# Side-chain substitutions in a minibinder against Cmr5

The target is bacterial Cmr5, a protein associated with the CRISPR type III-B (RAMP) module. The binding site is a largely helical surface with an adjoining loop, where exposed aromatic and aliphatic side chains lie among polar ones.

Target sequence: MAATAEKRLFRDQQRALYAYTVVGQVPKDAQKDYKIAVNDFGANILRSGLCAAIAAVQRLGKQGTLLLEHVAGAEVIGLEDVTAENLAQRVRELDADAYMIATRDMLQVAMWLKRAVQATFE

Starting minibinder, 63 residues: SIVELAREFAEENPQLYDLIELAIEFYEDSGDVEHFISFIESIGEFFKNDEDIQEFLEEVRSQ

Here is the predicted structure of the unmutated complex.
């Protein structure tokens, strides 16, 4: 139990550094669309669930592509080896317990991506 | 103390506030100064050429 709590703290730090890294790579001409997409993503998870939130990013088409790549690369619990292309299908395949865990973890990814956007975008 | 120094640094550098608070939370739980310094160094690499981060870390090391 203590080792599990300690492991989560390291995971949070890795998650934060990942988020700042990938957000820092967003081209300036994509920043406005990316900011809207990431802000909507977290809200959609809370409102409608993880499956619906990912589908909403997919419906953005090209404007959502970077966000899909970034969340697929975040190594969310239960979704550690996914791509932007297979992410939605892999989420639909999760059983109920794994889905709830992945949803909570993806909310943390969304939080750190939003924080990185706020810190680095104009 | 390290925590007080870190909070002052975070307030002076709002873009880093959430990252430094995360480092403080881990440090308060573990007491691991080496990990704290390593994590702050990683933040410095992201911001490139961040003299304020290096100056802060020198102050931390002198504690």
């Amino acid at each position: 139990m203590a080792a599990t709590a300690e492991k989560r703290l390291f995971r949070d730090q890795q998650r934060a550094l990942y988020a700042y890294t990938v957000v820092g790579q967003v081209p300036k001409d994509a920043q406005k669309d990316y900011k809207i997409a990431v802000n909507d993503f977290g809200a959609n998870i809370l409102r409608s669930g993880l499956c619906a939130a990912i589908a909403a990013v997919q419906r953005l088409g090209k404007q959502g592509t970077l966000l899909l790549e970034h969340v697929a690369g975040a190594e969310v619990i239960g979704l550690e080896d996914v791509t932007a292309e297979n992410l939605a299908q892999r989420v639909r395949e999760l059983d109920a317990d794994a889905y709830m865990i992945a949803t909570r973890d993806m909310l943390q990814v969304a939080m750190w991506l939003k924080r990185a956007v706020q810190a680095t975008f104009e | 103390s390290i925590v007080e120094l870190a909070r002052e640094f975070a307030e002076e550098n709002p873009q880093l506030y959430d990252l430094i608070e995360l480092a403080i939370e881990f440090y308060e739980d573990s007491g691991d100064v080496e990990h704290f310094i390593s994590f702050i160094e990683s933040i410095g690499e992201f911001f490139k050429n961040d003299e304020d981060i290096q100056e802060f870390l020198e102050e931390v090391r002198s504690q």

The binder faces the site with its second and third helices. Each step alters the working design, meaning the best variant so far, and every substitution is in the binder. All structures and binding effects described here are computed predictions rather than experimental measurements.

## Step 1: Asp18→Ile/Phe26→Glu

Asp18→Ile/Phe26→Glu comes out behind the starting design in the prediction. On helix 2, Asp18 lies against target Trp112 and forms a salt bridge with target Arg115, while Phe26 covers target Leu9 and Gln13. The variant has no reliable placement. Isoleucine cannot pair with arginine, which may contribute, but the two effects cannot be separated.

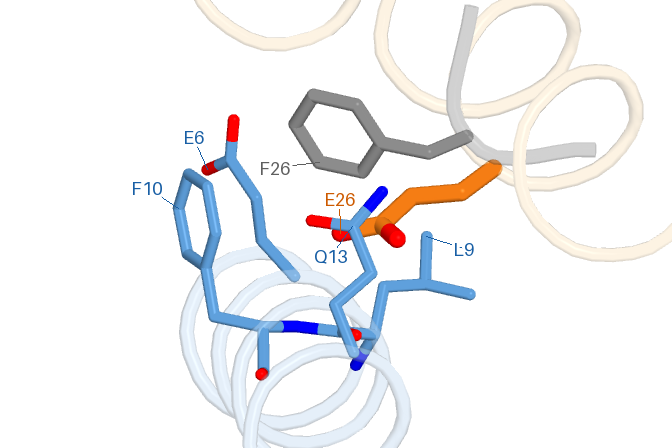
Phe26→Glu overlaid on the earlier pose near target Leu9, Phe10 and Gln13, with the old side chain gray, the new one orange and target residues blue. Here and below, any dashes link polar atoms that lie close in one sampled model; the discussion ignores those that don't recur across predictions.

## Step 2: Gln15→Met/Leu22→Glu

With Gln15→Met/Leu22→Glu, the binder is predicted to bind more weakly. Gln15 touches target Ala119, and Leu22, midway along helix 2, sits among target Asp12, Gln13 and Trp112. The new contacts are uncertain, but a partly buried carboxylate beside an aspartate would probably be costly.

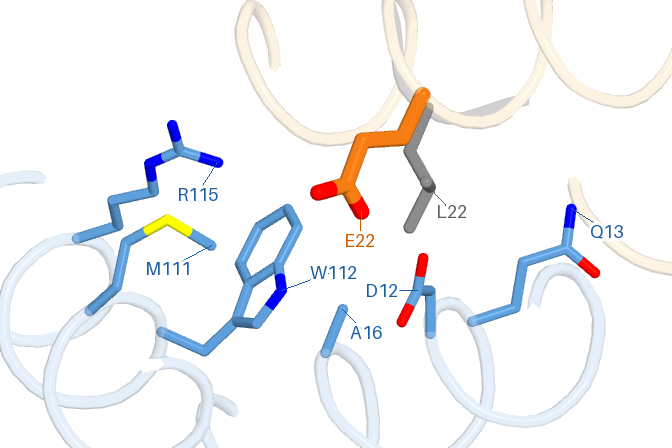
Leu22→Glu on the earlier pose, among target Asp12, Gln13 and Trp112.

## Step 3: Asp18→Thr/Asp29→Asn/Phe46→Tyr

The modelled interface deteriorates with Asp18→Thr/Asp29→Asn/Phe46→Tyr. Originally Asp29 meets target Leu9, and Phe46, on helix 3, meets target Thr21. The substitutions remove negative charge, including that facing target Arg115, and add a hydroxyl to the ring. Without a dependable complex, the cause remains open.

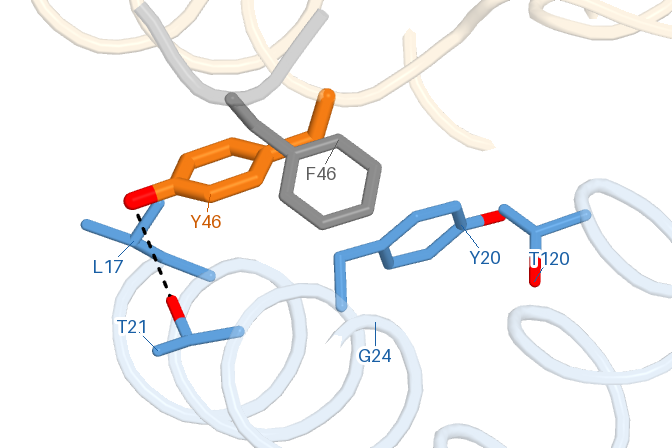
Phe46→Tyr beside target Leu17, Tyr20 and Thr21.

## Step 4: Leu19→His/Leu22→Glu/Phe26→Met

Weaker binding is predicted for Leu19→His/Leu22→Glu/Phe26→Met. Leu19 rests on target Tyr20, much as Leu22 rests on target Trp112. The variant's orientation is unresolved, though making both leucines polar plausibly spoils their hydrophobic fit against these rings.

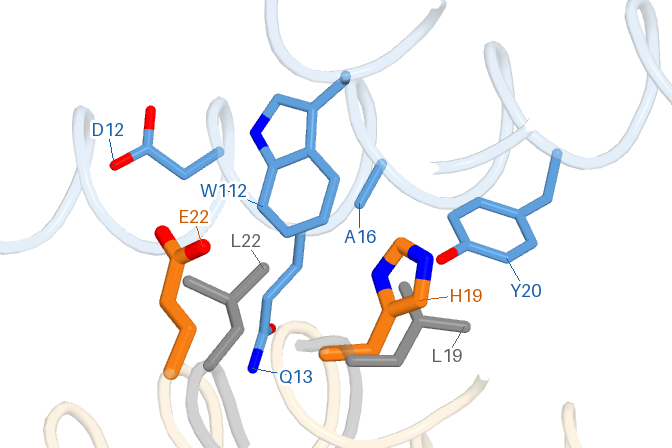
Leu19→His/Leu22→Glu on the earlier pose, facing target Asp12, Tyr20 and Trp112.

## Step 5: Leu22→Lys/Asp29→Ser/Phe46→Asp

Leu22→Lys/Asp29→Ser/Phe46→Asp falls behind in the prediction. Charges replace the nonpolar groups facing target Trp112 and Thr21, and the side chain beside target Leu9 shortens. No clear binding geometry emerges. Lysine could in principle complement target Asp12, so the result hints that nonpolar packing matters more at binder position 22.

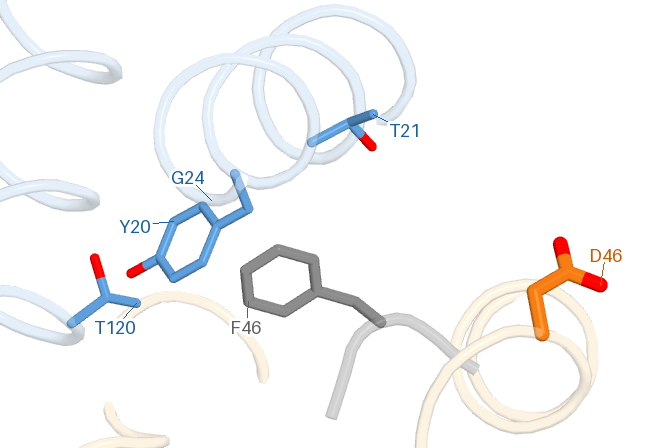
Phe46→Asp on the earlier pose, near target Tyr20 and Thr21.

## Step 6: Leu19→Arg/Leu22→Ser/Ala23→Leu

Leu19→Arg/Leu22→Ser/Ala23→Leu is predicted to bind more weakly. Ala23 only grazes target Gln13, and the model cannot establish where a leucine there would reach. Any added bulk apparently fails to offset losing the leucines against target Tyr20 and Trp112, or may itself be unwelcome.

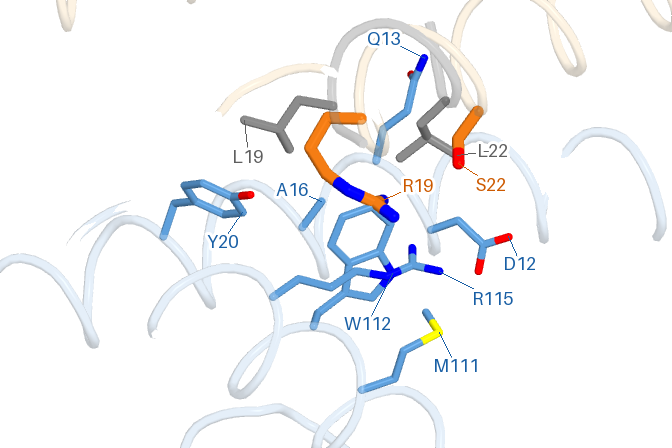
Leu19→Arg/Leu22→Ser on the earlier pose, with target Gln13, Tyr20 and Trp112.

## Step 7: Asp29→Phe/Phe39→Leu

With Asp29→Phe/Phe39→Leu, the modelled interface deteriorates. Phe39 extends from helix 3 across target Gln13 and Leu17. Leucine may fill that space less well, or the new ring at position 29 may crowd target Leu9. The variant is too poorly positioned to tell.

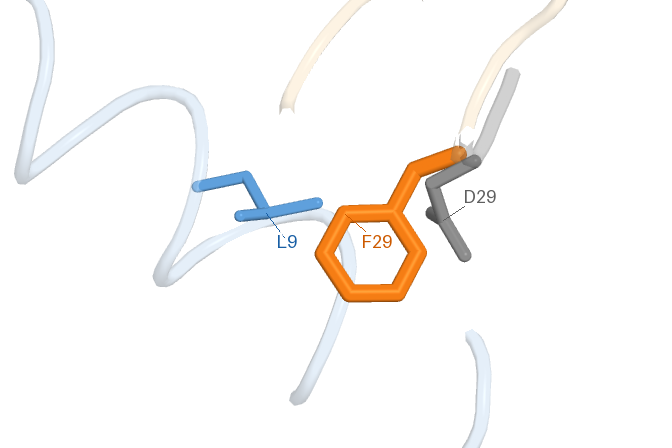
Asp29→Phe on the earlier pose, beside target Leu9.

## Step 8: Asp18→Tyr/His35→Arg

Asp18→Tyr/His35→Arg comes out behind in the prediction. His35, on helix 3, touches target Phe10 and hydrogen-bonds to target Gln13. The replacement contacts are unknown, but arginine may be too long to preserve that bond, and tyrosine lacks the charge that pairs with target Arg115.

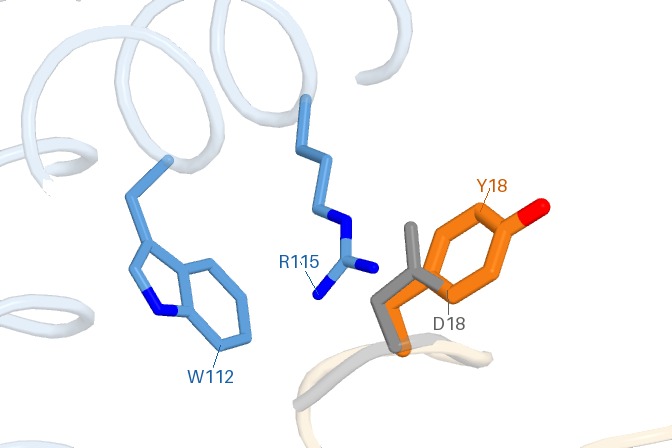
Asp18→Tyr on the earlier pose, next to target Trp112 and Arg115.

## Step 9: Asp18→Arg/Leu19→Met/Phe26→Leu

Predicted binding weakens with Asp18→Arg/Leu19→Met/Phe26→Leu, so the starting sequence remains the working design. The side chains that faced target Tyr20 and Leu9 stay hydrophobic, whereas the charge facing target Arg115 reverses. Repulsion is a reasonable explanation, although no trustworthy complex supports it.

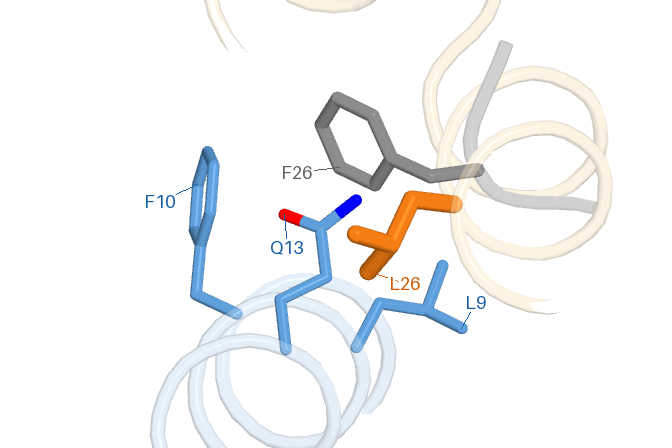
Phe26→Leu on the earlier pose, near target Leu9, Phe10 and Gln13.

## Step 10: Ser30→Thr/Phe46→Leu

Ser30→Thr/Phe46→Leu comes out far ahead in the prediction and becomes the working design. Ser30, on helix 2, has no consistent partner, whereas Thr30 reaches target Glu6. Leu46 retains the contact with target Thr21. Threonine's extra methyl may extend the packing, and leucine may fit more easily than a rigid ring, but neither can be credited alone.

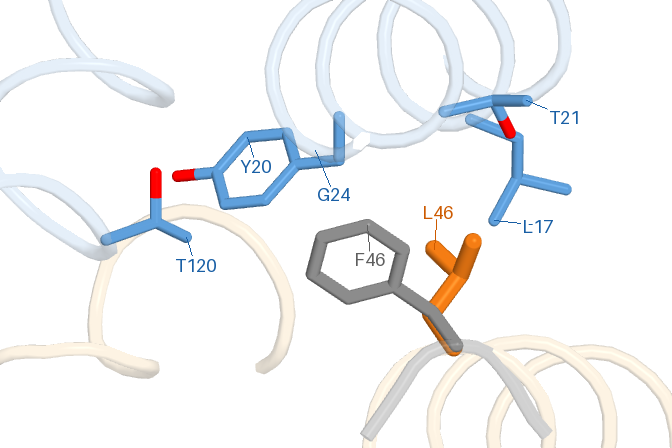
Phe46→Leu beside target Leu17, Tyr20 and Thr21.

## Step 11: Asp18→Glu/Phe26→Glu

Asp18→Glu/Phe26→Glu comes out about level in the prediction and is not carried forward. Glu18 keeps the contact with target Trp112 and the salt bridge to target Arg115. Where Phe26 spans target Glu6, Leu9, Phe10 and Gln13, Glu26 retains only Phe10 and approaches the like charge of target Asp12.

Elsewhere, target Leu9 exchanges binder Glu25 and Asp29 for His35, Thr30 leaves target Glu6, and Leu19 gains target Ala16. These shifts appear to balance, suggesting that the ring at position 26 is dispensable.

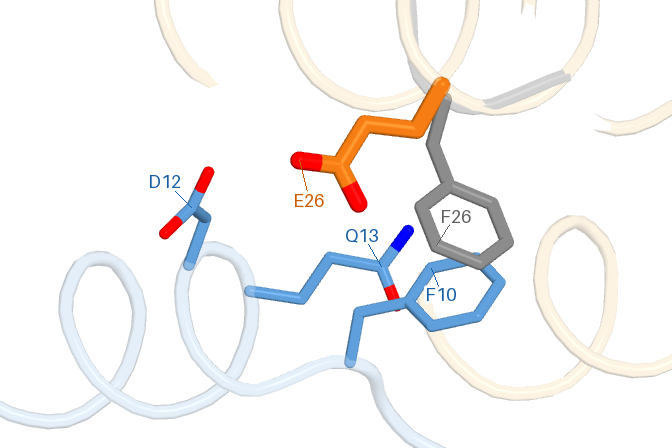
Phe26→Glu near target Phe10, Asp12 and Gln13, with the old binder overlaid on the new pose.

## Step 12: Leu22→Pro/Phe47→Met

The modelled interface deteriorates sharply with Leu22→Pro/Phe47→Met. Phe47, in a binder loop, lies against target Tyr20 and Thr120. The variant finds no convincing placement. Proline lacks a backbone amide hydrogen and probably distorts helix 2 where it meets target Trp112, though losing the loop's ring may also matter.

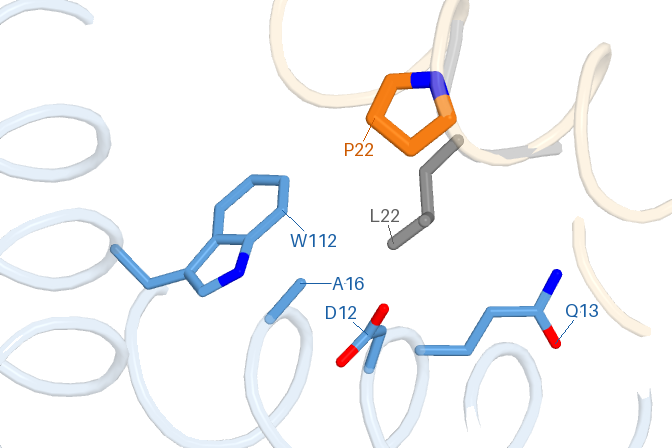
Leu22→Pro on the earlier pose, among target Asp12, Gln13 and Trp112.

## Step 13: Gln15→Trp/Leu22→Tyr

Gln15→Trp/Leu22→Tyr is predicted to bind much more weakly. Large aromatics replace the side chains against target Ala119 and between target Asp12, Gln13 and Trp112. Their contacts cannot be assigned with confidence, but such bulk could hold helix 2 away from the surface.

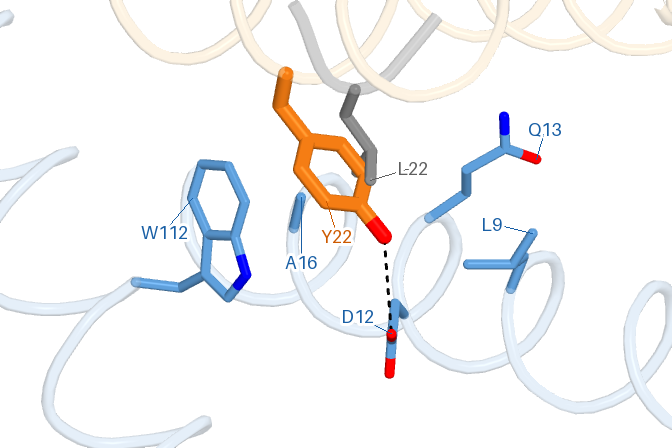
Leu22→Tyr with target Asp12, Gln13, Ala16 and Trp112.

## Step 14: Leu19→Phe/Phe39→Ser

Leu19→Phe/Phe39→Ser falls far behind in the prediction. Serine is probably too small to replace the ring over target Gln13 and Leu17, while phenylalanine at position 19 may crowd target Tyr20. Both explanations rest on the old contacts, since the new arrangement is unclear.

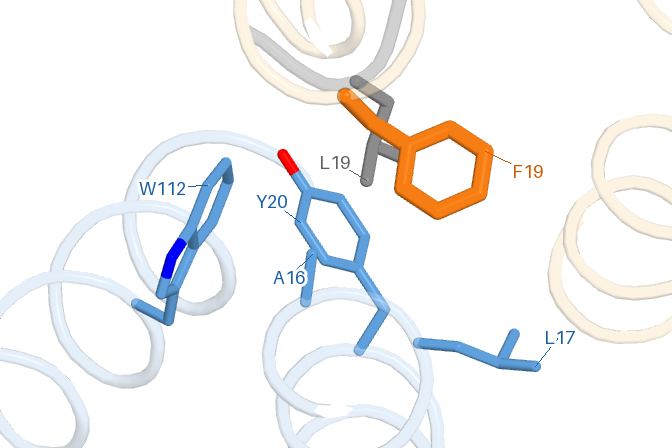
Leu19→Phe near target Ala16, Leu17, Tyr20 and Trp112.

## Step 15: Phe26→Gln/Asp29→Glu/His35→Gln

Phe26→Gln/Asp29→Glu/His35→Gln is predicted to bind much more tightly, and all three substitutions enter the working design. Gln35 preserves histidine's contact with target Phe10 and hydrogen bond to target Gln13, and adds a hydrogen bond to the backbone of target Arg8. Gln26 touches only target Phe10, while Glu29 has no lasting contact.

Thr30 shifts from target Glu6 to Phe10, Leu19 gains target Ala16, and Phe39 gains target Leu9, which binder Glu25 releases. Asp18 loses its salt bridge, so that pairing appears inessential. The flexible amide of Gln35 may anchor the target loop, although its contribution is not isolated.

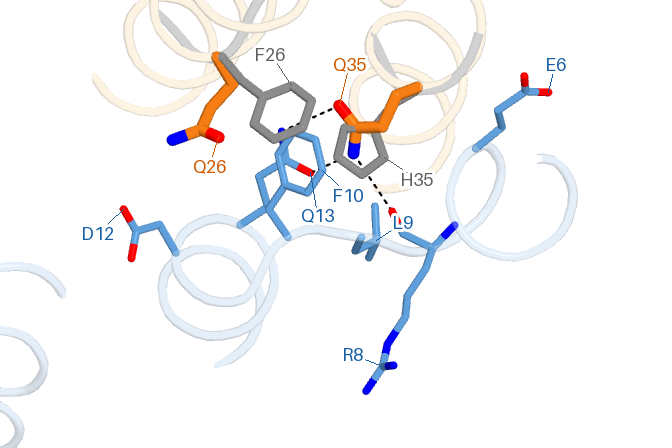
Phe26→Gln/His35→Gln near target Arg8, Phe10 and Gln13, with the old binder overlaid on the new pose.

## Step 16: Leu19→Phe/Gln35→Arg

With Leu19→Phe/Gln35→Arg, the modelled interface deteriorates greatly. Leu19 fits against target Ala16 and Tyr20, and Gln35 bridges target Arg8 and Gln13. The variant has no well-defined binding mode. Arginine's side chain cannot accept hydrogen bonds as an amide does, and both replacements may be too large.

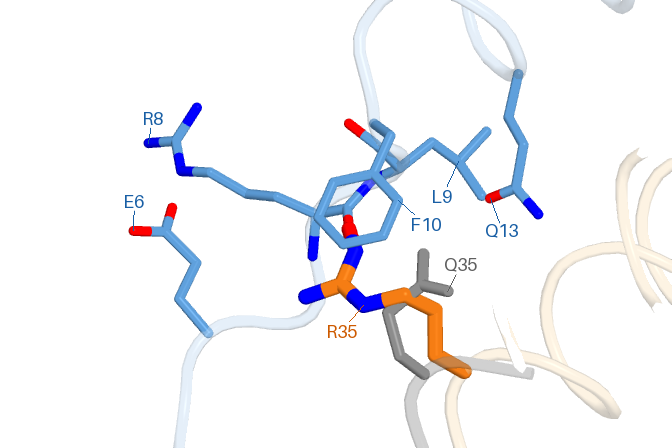
Gln35→Arg beside target Arg8, Phe10 and Gln13.

## Step 17: Leu19→His/Phe39→Val

Leu19→His/Phe39→Val comes out far behind in the prediction. Histidine brings polarity to the position facing target Ala16 and Tyr20, and valine probably cannot span target Leu9, Gln13 and Leu17 as Phe39 does. Lost hydrophobic packing is a likely cause, though the new contacts remain undetermined.

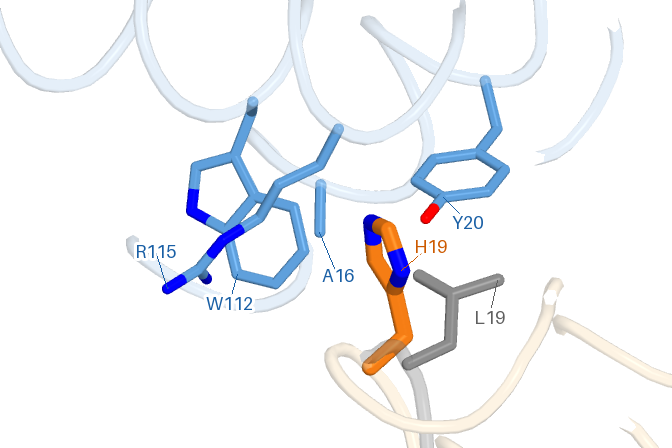
Leu19→His on the earlier pose, near target Ala16 and Tyr20.

## Substitutions carried forward

The best design is that of step 15, Phe26→Gln/Asp29→Glu/Ser30→Thr/His35→Gln/Phe46→Leu relative to the start. It is predicted to bind much more tightly than the starting design, through a confidently modelled interface.

Final sequence: SIVELAREFAEENPQLYDLIELAIEQYEETGDVEQFISFIESIGELFKNDEDIQEFLEEVRSQ

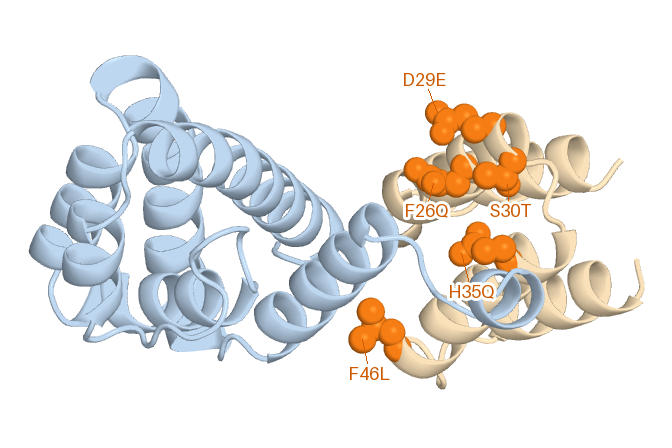
The whole final complex, with the target pale blue, the binder pale orange and side chains that differ from the start as orange spheres.

The predictions favor a hydrophobic core of closely matched size: Leu19 against target Ala16 and Tyr20, Leu22 against target Asp12, Gln13 and Trp112, and Phe39 across target Leu9, Gln13 and Leu17. Leu46 and Phe47 extend this packing around target Tyr20, while Gln15 and Ser42 touch target Ala119 and Leu17, respectively.

At the target loop they favor neutral polar side chains, with Gln26, Thr30 and Gln35 surrounding target Phe10 and Gln35 supplying hydrogen bonds. An acidic residue suits binder position 18, beside target Trp112 and Arg115, even without a persistent salt bridge.

Because every variant combines substitutions, these preferences are inferences. With that limit, the predictions argue against charged, small polar, aromatic or helix-breaking residues at binder position 22, polar or bulkier residues at 19, smaller side chains at 39, and arginine at 18 or 35.